An aspartate in a loop of the target lies against a tyrosine, a serine and an arginine from the antibody's heavy chain. The target is a CASTOR ACT domain-containing protein from Intestinibaculum porci, possibly just one domain of it, and the binder is an antibody Fv. Every structure and change in binding described here comes from computation, and none from experiment.

Target: MNINLIPDLMSVSTIADPSEVDFSQPYTFLSVSKENMTLICPMDYTPEHTILREDGWKGFKFADTLYTCNAGALSTISSVLDEAGIPIIMTSDVNMDYIFLKEEHFTKALYTLEQNGCKITNEMGDTTA

Starting design: VH: EVQLVESGGGLVQPGGSLRLSCAASGFTSSSPYLHWVRQAPGKGLEWVGLIYTRSGRTIYDPKFQDRATISADNSKNTAYLQMNSLRAEDTAVYYCARDFGLFIAYWGQGTLVTVSS VL: DIQMTQSPSSLSASVGDRVTITCRASRDIDGNLNWYQQKPGKAPKVLIYYAFFSVEGVPSRFSGSGSGTDYTLTISSLQPEDFATYYCLQDLGGRATFGQGTKVEIK

Backbone model:
């Protein structure tokens, strides 16, 4: 099963003003609750004024589980990472599922995923060059 | 077919400047990272720096920090290396290379810069 | 700034030999290490990324190992096409450093 690395180093932040967010950038996710606005975006595009900011996140993307292979591809990936003690954030759009984790866990995550039959590639599928 | 093509090499006098270009073609996705790497004749690889092409943020090896400038023109799919105050030890083949987040995957064939009086 | 010490600087070996090349970083790089092969007159080509993982199409005789500061590239049974120069590259935190290189020559 192929999982694509998001090449951008990501930031997870809490913001007060969504008008500061550049939604023209790829990999921009905003969650709005009654109490918080949480932004996940490429690190260099994080608004200047944040309530909290945590840089050093890495992301993976993979196709919607209905079309990728066996049932529960996202469930499988989240389970193996959880069993390895790797904290994650998950989100989705209509076509893709996304997992974000701290850079400090990235080498272990790669190893864990590869040991469980997942192949990590870049956006170009670089293993064919 | 993906390609990176360096240009702008040649003979330069000590104290002079170089301005190299790296033109990209055939990529189906934009790379956020472009690296410059050099290699003096008969010597090892030496990393010069990178540009995060999405924002223009640059990172340099401290050895080059004061005299190198990496830039990009995303409308032309082209990156540039400017180096000033050249010395004989800057004689090298200069490579550009693209990194999509796992490793430096695609390399140009290099352009030779010779610094000699 | 992270310093990389690669050893040996050169070695002579015969076809079929097991070859090991090591890199030591000046601090823990947590597996952020790649191995490159370069043949004369050519651009480098990546073999191993994140210390352990082979790029597709790389022969299985190439493997990477290590942790912390110490990393190893192993060629289990040297082939004629493997005579080349090998470099490690660390890229923790975005700033990268190559090792000095190891030239593998025919004995």
């Amino acid at each position: 099963m192929n999982i694509n690395l998001i090449p951008d180093l990501m930031s997870v932040s809490t913001i007060a003003d969504p008008s500061e967010v550049d939604f023209s950038q790829p990999y921009t996710f905003l969650s709005v609750s009654k109490e918080n606005m949480t932004l996940i975006c490429p690190m260099d595009y994080t608004p200047e004024h944040t309530i909290l900011r945590e840089d050093g996140w890495k992301g993976f993307k993979f196709a919607d589980t209905l079309y990728t292979c066996n049932a529960g591809a996202l469930s499988t990936i989240s389970s193996v990472l959880d069993e390895a003690g790797i904290p994650i954030i998950m989100t989705s759009d209509v076509n893709m599922d996304y997992i974000f984790l701290k850079e400090e866990h990235f080498t272990k995550a790669l190893y864990t995923l590869e040991q469980n039959g997942c192949k990590i590639t870049n956006e170009m599928g670089d293993t064919t060059a | 077919e993906v390609q990176l093509v360096e240009s702008g090499g040649g003979l330069v006098q000590p104290g002079g400047s170089l301005r190299l270009s790296c033109a990209a073609s055939g990529f189906t996705s934009s790379s956020p990272y472009l690296h410059w790497v050099r290699q003096a004749p008969g010597k090892g690889l030496e990393w010069v720096g990178l540009i995060y092409t999405r924002s223009g943020r640059t990172i340099y090896d401290p050895k080059f920090q004061d005299r190198a400038t990496i830039s990009a023109d995303n409308s032309k799919n082209t990156a540039y290396l400017q180096m000033n105050s050249l010395r004989a030890e800057d004689t090298a083949v200069y490579y550009c290379a693209r990194d999509f987040g796992l490793f430096i995957a695609y390399w140009g064939q290099g352009t030779l810069v010779t610094v000699s009086s | 700034d992270i310093q990389m010490t690669q050893s040996p600087s050169s070695l002579s070996a015969s076809v079929g030999d097991r070859v090991t090349i090591t890199c030591r970083a000046s601090r823990d790089i947590d597996g952020n290490l790649n191995w490159y092969q370069q043949k004369p007159g050519k651009a480098p080509k990546v073999l191993i990324y994140y210390a352990f993982f082979s790029v597709e199409g790389v022969p299985s005789r190439f493997s990477g190992s290590g942790s912390g500061t110490d990393y190893t590239l192993t060629i289990s049974s040297l082939q004629p096409e493997d005579f080349a120069t090998y470099y490690c590259l660390q890229d923790l935190g975005g700033r990268a450093t190559f090792g000095q290189g190891t030239k593998v020559e025919i004995k």

Heavy and light chain residues carry the prefixes H: and L:, and target residues have none, so the aspartate is D44. Numbering runs sequentially along each chain. Each design is made from the running best and compared with it, beginning with the starting design.

What does H:S29I do in CDR-H1, where the serine only grazes E123 and M124?

Result: Predicted affinity is lower, and the start remains the running best. The isoleucine finds no lasting contact, so its greasy side chain probably has nothing to bury against. Elsewhere L:V55 meets A129, while the hydrogen bonds from H:Y106 to D126 and from L:E56 to T127 disappear.

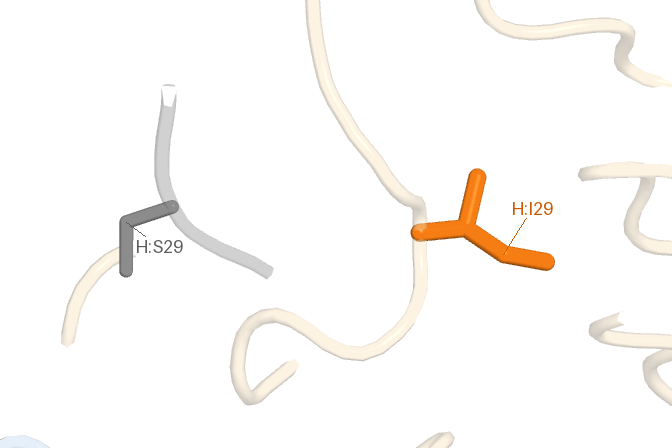
H:S29I, with the old binder laid onto the new pose and no target residue near enough to draw; close-ups show the old side chain in gray, the new in orange and target residues in blue. Here and below, any dashes link polar atoms that lie close in one sampled model; a bond that most other predictions lack is treated as absent in the text.

How does H:S55T fare, given that this CDR-H2 serine hydrogen-bonds to D44 and rests against D44 and Y45?

Result: Predicted affinity is about the same, and the mutation is not kept. Threonine makes the same contacts, presumably because it holds a hydroxyl at the same distance from the backbone and there is room for its methyl group.

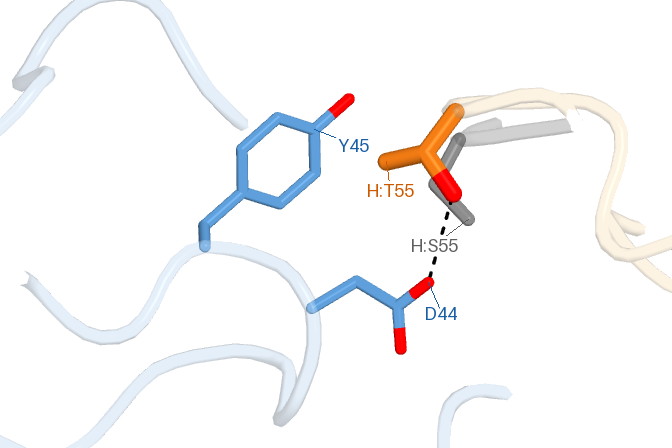
H:S55T beside target D44 and Y45.

H:F103H changes a CDR-H3 phenylalanine that has no steady contact with the target. Does a more polar ring matter here?

Result: Predicted binding hardly changes, so the start stays in place. The histidine just brushes D126. H:P32 gains contact with D8 and H:L102 with D126, while H:Y52 loses its hold on D8. The position itself seems to contribute little with either ring.

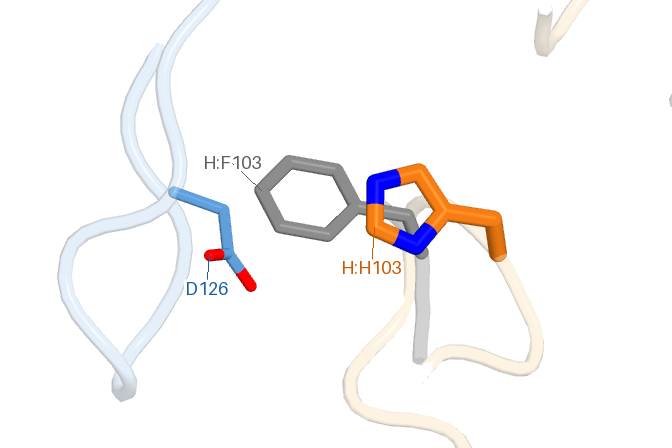
H:F103H beside target D126.

What follows from H:A105E, which puts an acid in place of a CDR-H3 alanine that is not regularly touching the target?

Result: The mutation is predicted to be roughly neutral and is set aside. The glutamate hydrogen-bonds to N122, but L:E56 lets go of T127. The new bond may only repay the cost of drawing a charge out of water near the acidic D126.

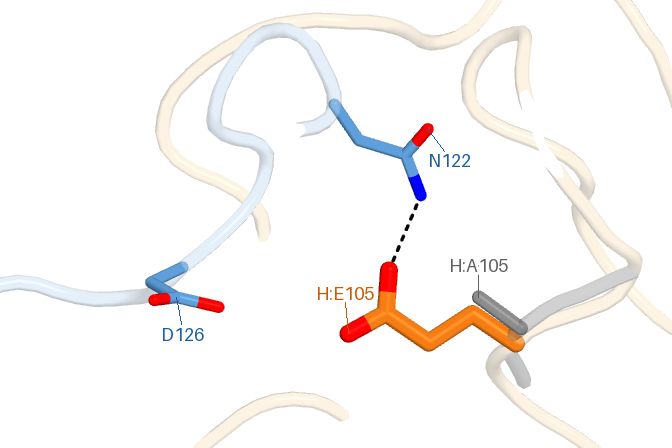
H:A105E with target N122 and D126.

H:S55Q lengthens the serine that bonds to D44 and lies against Y45. What is the effect?

Result: Predicted affinity is much lower, and the serine stays. Glutamine still touches both residues, but its hydrogen bond goes to the backbone of D44. Since threonine is tolerated, the likely explanation is that this spot suits a short hydroxyl, which a long amide cannot mimic.

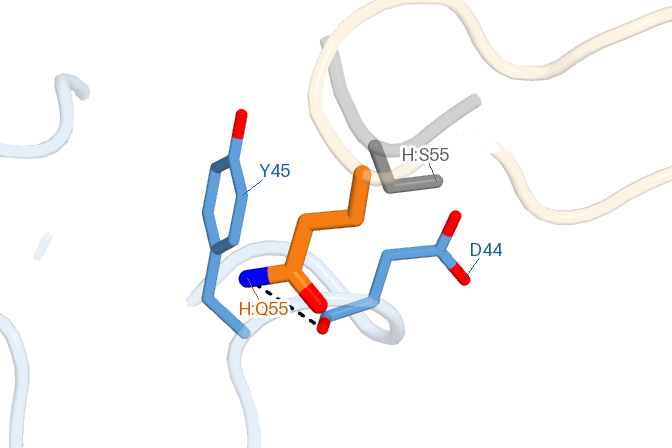
H:S55Q next to target D44 and Y45.

What happens with H:S55N/H:R57H/L:Y50I? In CDR-H2, the serine hydrogen-bonds to D44 and the arginine forms a salt bridge with it. In CDR-L2, the tyrosine lies on the helix residues F106 and L110.

Result: The combination is predicted to impair binding severely and is discarded. The modelled complex is too uncertain for new contacts to be read. Disturbing the D44 loop and the helix together may remove too much support, but no single mutation can be blamed.

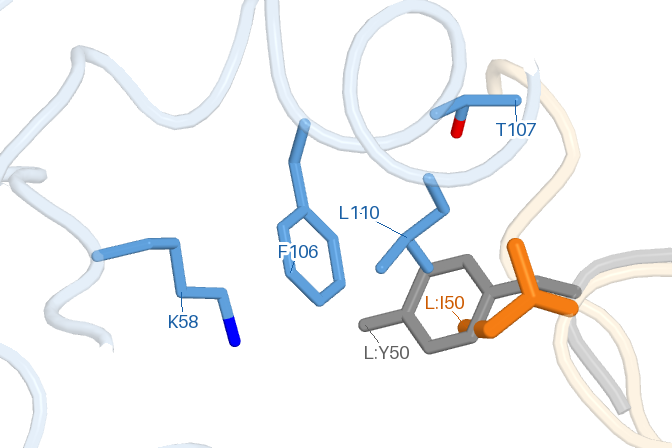
L:Y50I with target K58, F106, T107 and L110.

How does H:A105D do, placing a shorter acid at the CDR-H3 alanine that lacks a steady partner?

Result: This design has lower predicted affinity and is dropped. Aspartate only skims N122, and H:Y106 loses its hydrogen bond to D126. It plausibly pays the same price for its charge as glutamate, without the reach to make a compensating bond.

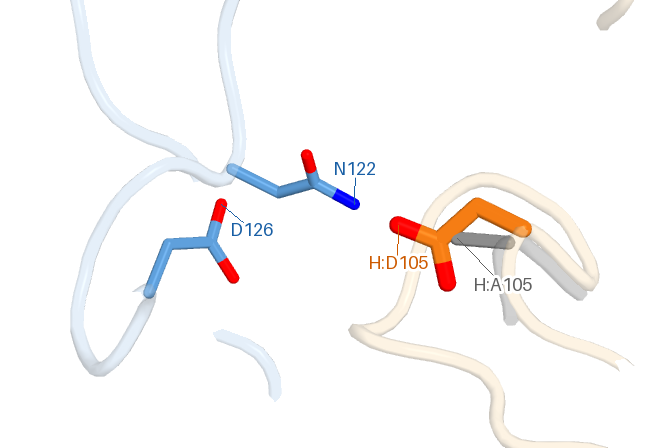
H:A105D with target N122 and D126.

H:R57Y replaces the arginine that lies against D44 and pairs with its charge. How does an aromatic ring compare?

Result: Predicted affinity falls sharply, so the arginine is retained. Tyrosine still rests on D44, but the salt bridge is gone, as is the one between L:E56 and K119. New contacts elsewhere, including a backbone hydrogen bond from H:G101 to K58, do not compensate. The inference is that D44 needs an opposite charge as well as a surface to touch.

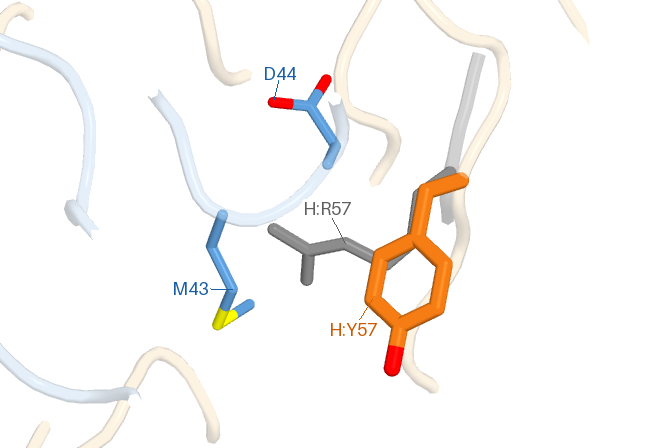
H:R57Y near target M43 and D44.

L:E56R reverses the charge of a CDR-L2 glutamate that forms a salt bridge with K119 and both touches and hydrogen-bonds to T127. What does the reversal do?

Result: Predicted affinity is essentially unchanged, and the start is still the running best. Arginine keeps only the packing against T127. The lost bonds apparently count for little, perhaps because they lie near the target's C-terminal tail, where water could compete for them.

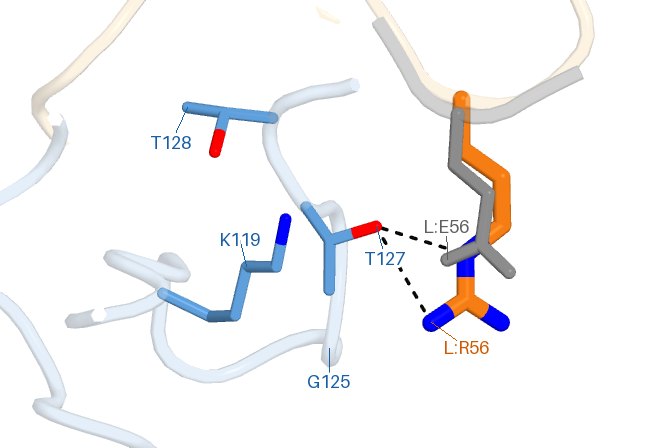
L:E56R with target K119, G125, T127 and T128.

What comes of H:G101Q, which adds a side chain to a CDR-H3 glycine that lightly touches L5, P7 and K58?

Result: The mutation is predicted to improve binding, and this design becomes the running best. Glutamine packs against L5 and hydrogen-bonds to the backbones of L5 and T121. The pose shifts, taking H:L102 from L5 to P7 and D8 and bringing H:Y33 against L9. The side chain probably fills space that glycine left empty while satisfying backbone groups, though the shift may also contribute.

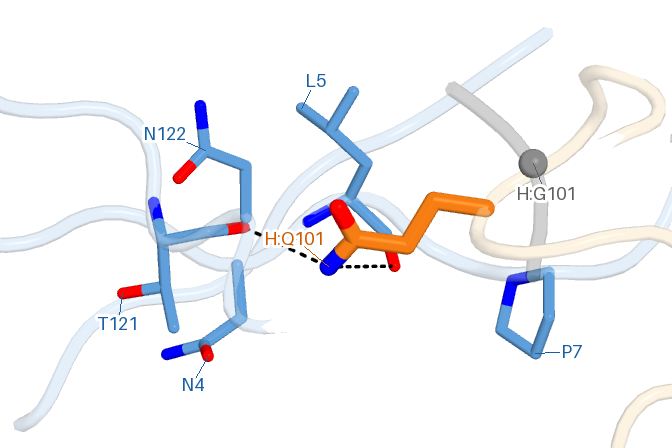
H:G101Q among target N4, L5, P7, T121 and N122.

H:Y33F removes the hydroxyl from a CDR-H1 tyrosine that lies on L9 and hydrogen-bonds to its backbone. What changes?

Result: Predicted affinity is lower, and the H:G101Q design holds its place. Phenylalanine still lies on L9 but cannot make the bond, and H:P32 loses contact with P7. The hydroxyl appears to help fasten CDR-H1 to this target loop.

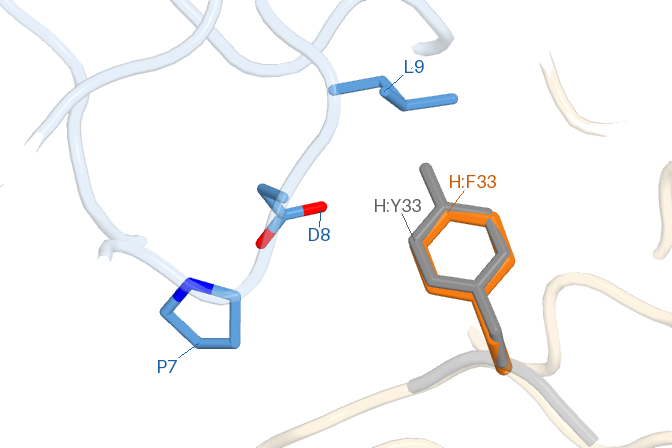
H:Y33F beside target P7, D8 and L9.

How does H:F100N fare, exchanging a CDR-H3 ring that covers N122, E123 and M124 for a small amide?

Result: It is predicted to impair binding and is not carried forward. Asparagine hydrogen-bonds to D126 and, through its backbone, to N122. However, the pose moves and H:Y33 comes away from L9. The new polar bonds seem a poor trade for the ring's packing and the earlier fit.

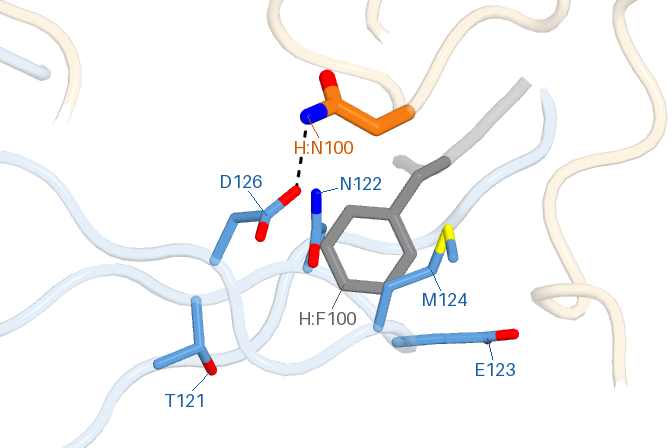
H:F100N with target T121, N122, E123, M124 and D126.

What does L:D30Y do in CDR-L1, where the aspartate sits against E104 and its backbone hydrogen-bonds to T107?

Result: Predicted affinity is higher, and L:D30Y joins H:G101Q in the running best. Tyrosine keeps the same contacts, and H:Y106 gains a hydrogen bond to the backbone of G125. The local contacts alone do not explain the gain. A reasonable inference is that removing a negative charge beside E103 and E104 relieves repulsion.

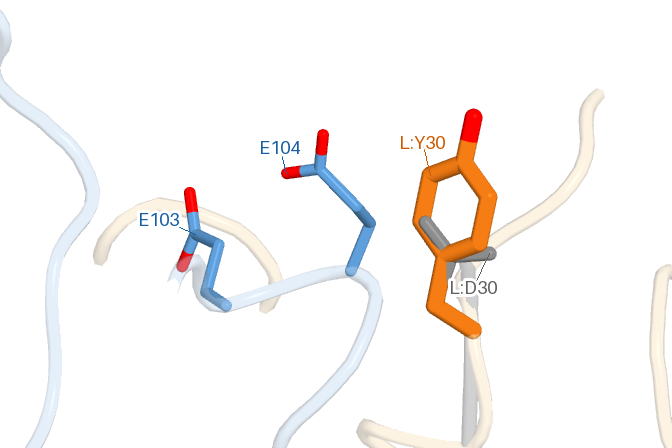
L:D30Y beside target E103 and E104.

What is the effect of H:L34M/H:Q101W/H:Y106T? The CDR-H1 leucine makes no steady target contact. In CDR-H3, the glutamine touches L5 and bonds to the backbone of T121, while the tyrosine touches M124 and bonds to the backbone of G125.

Result: Together they raise predicted affinity, and all three enter the running best. Tryptophan hydrogen-bonds to the backbone of L5 and spreads across L5, I120, T121 and N122. Neither H:M34 nor H:T106 has a lasting target contact, and H:Y33 no longer packs against L9. The broad indole, which can both pack and donate a hydrogen bond, is a plausible source of the gain, but no design separates it from the other two mutations.

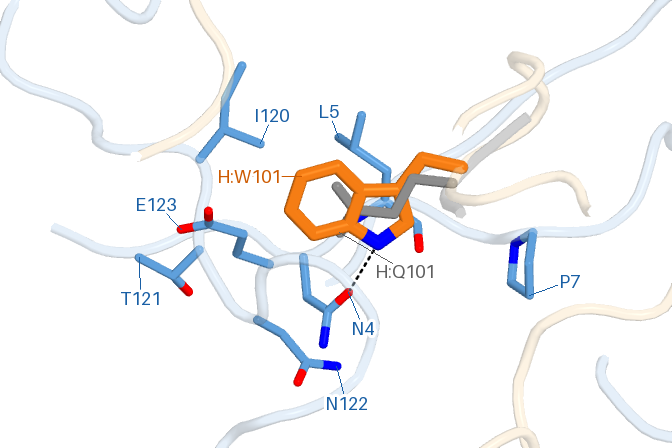
H:Q101W among target N4, L5, P7, I120, T121, N122 and E123.

L:F52M swaps a CDR-L2 ring that rests on T107 and Y111 for a flexible chain. How does binding respond?

Result: The mutation lowers predicted affinity, so phenylalanine stays. Methionine reaches Y111 but loses T107. A flat, rigid ring probably spans these neighbouring helix turns better.

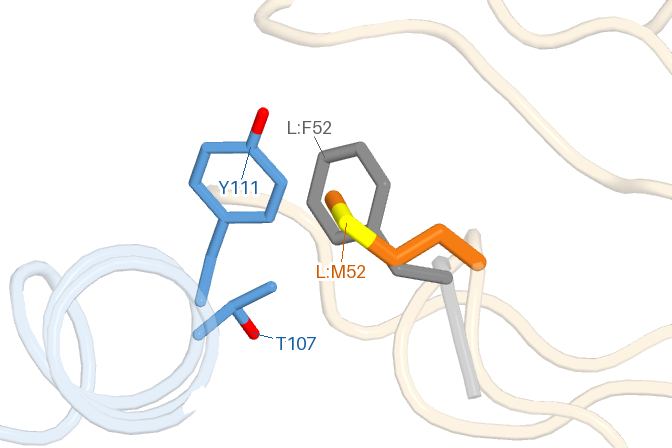
L:F52M with target T107 and Y111.

The best design overall carries H:L34M/H:G101W/H:Y106T/L:D30Y. Its predicted affinity is far higher than that of the start, and its interface is modelled with confidence.

Final design: VH: EVQLVESGGGLVQPGGSLRLSCAASGFTSSSPYMHWVRQAPGKGLEWVGLIYTRSGRTIYDPKFQDRATISADNSKNTAYLQMNSLRAEDTAVYYCARDFWLFIATWGQGTLVTVSS VL: DIQMTQSPSSLSASVGDRVTITCRASRDIYGNLNWYQQKPGKAPKVLIYYAFFSVEGVPSRFSGSGSGTDYTLTISSLQPEDFATYYCLQDLGGRATFGQGTKVEIK

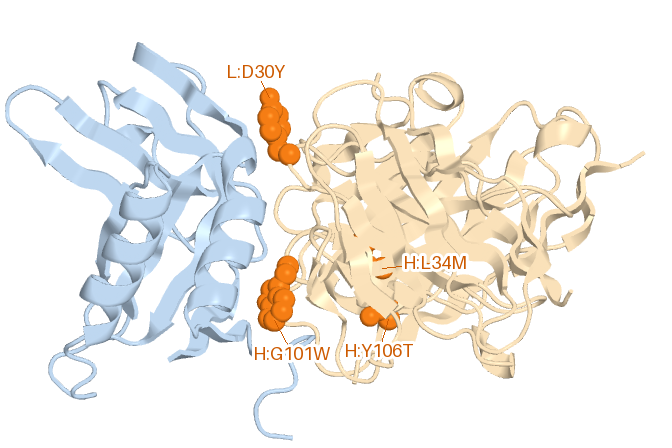
The whole final complex, with the target in pale blue, the binder in pale orange and side chains that differ from the start as orange spheres.

Against the acidic loops of this target, the predictions favor a positive charge at H:57 for D44 and a short hydroxyl, serine or threonine, at H:55. H:Y52 and H:R54 engage D8 throughout most of the series, though neither is varied. H:33 does better with the tyrosine hydroxyl that reaches the backbone of L9.

In CDR-H3, they favor a ring at H:100 over a small amide, and a side chain at H:101 that packs against L5 while bonding to nearby backbone. Glutamine achieves this alone, and tryptophan does so alongside two other mutations. Along the helix, they favor tyrosine over an acid at L:30 and phenylalanine over methionine at L:52, with L:Y50 and L:F53 covering the hydrophobic face around L110.

The predictions argue against a long amide at H:55, an uncharged ring at H:57, isoleucine at H:29 and aspartate at H:105. The mutations tried at H:103 and L:56 make little predicted difference, and an added hydrogen bond is no guarantee of higher predicted affinity.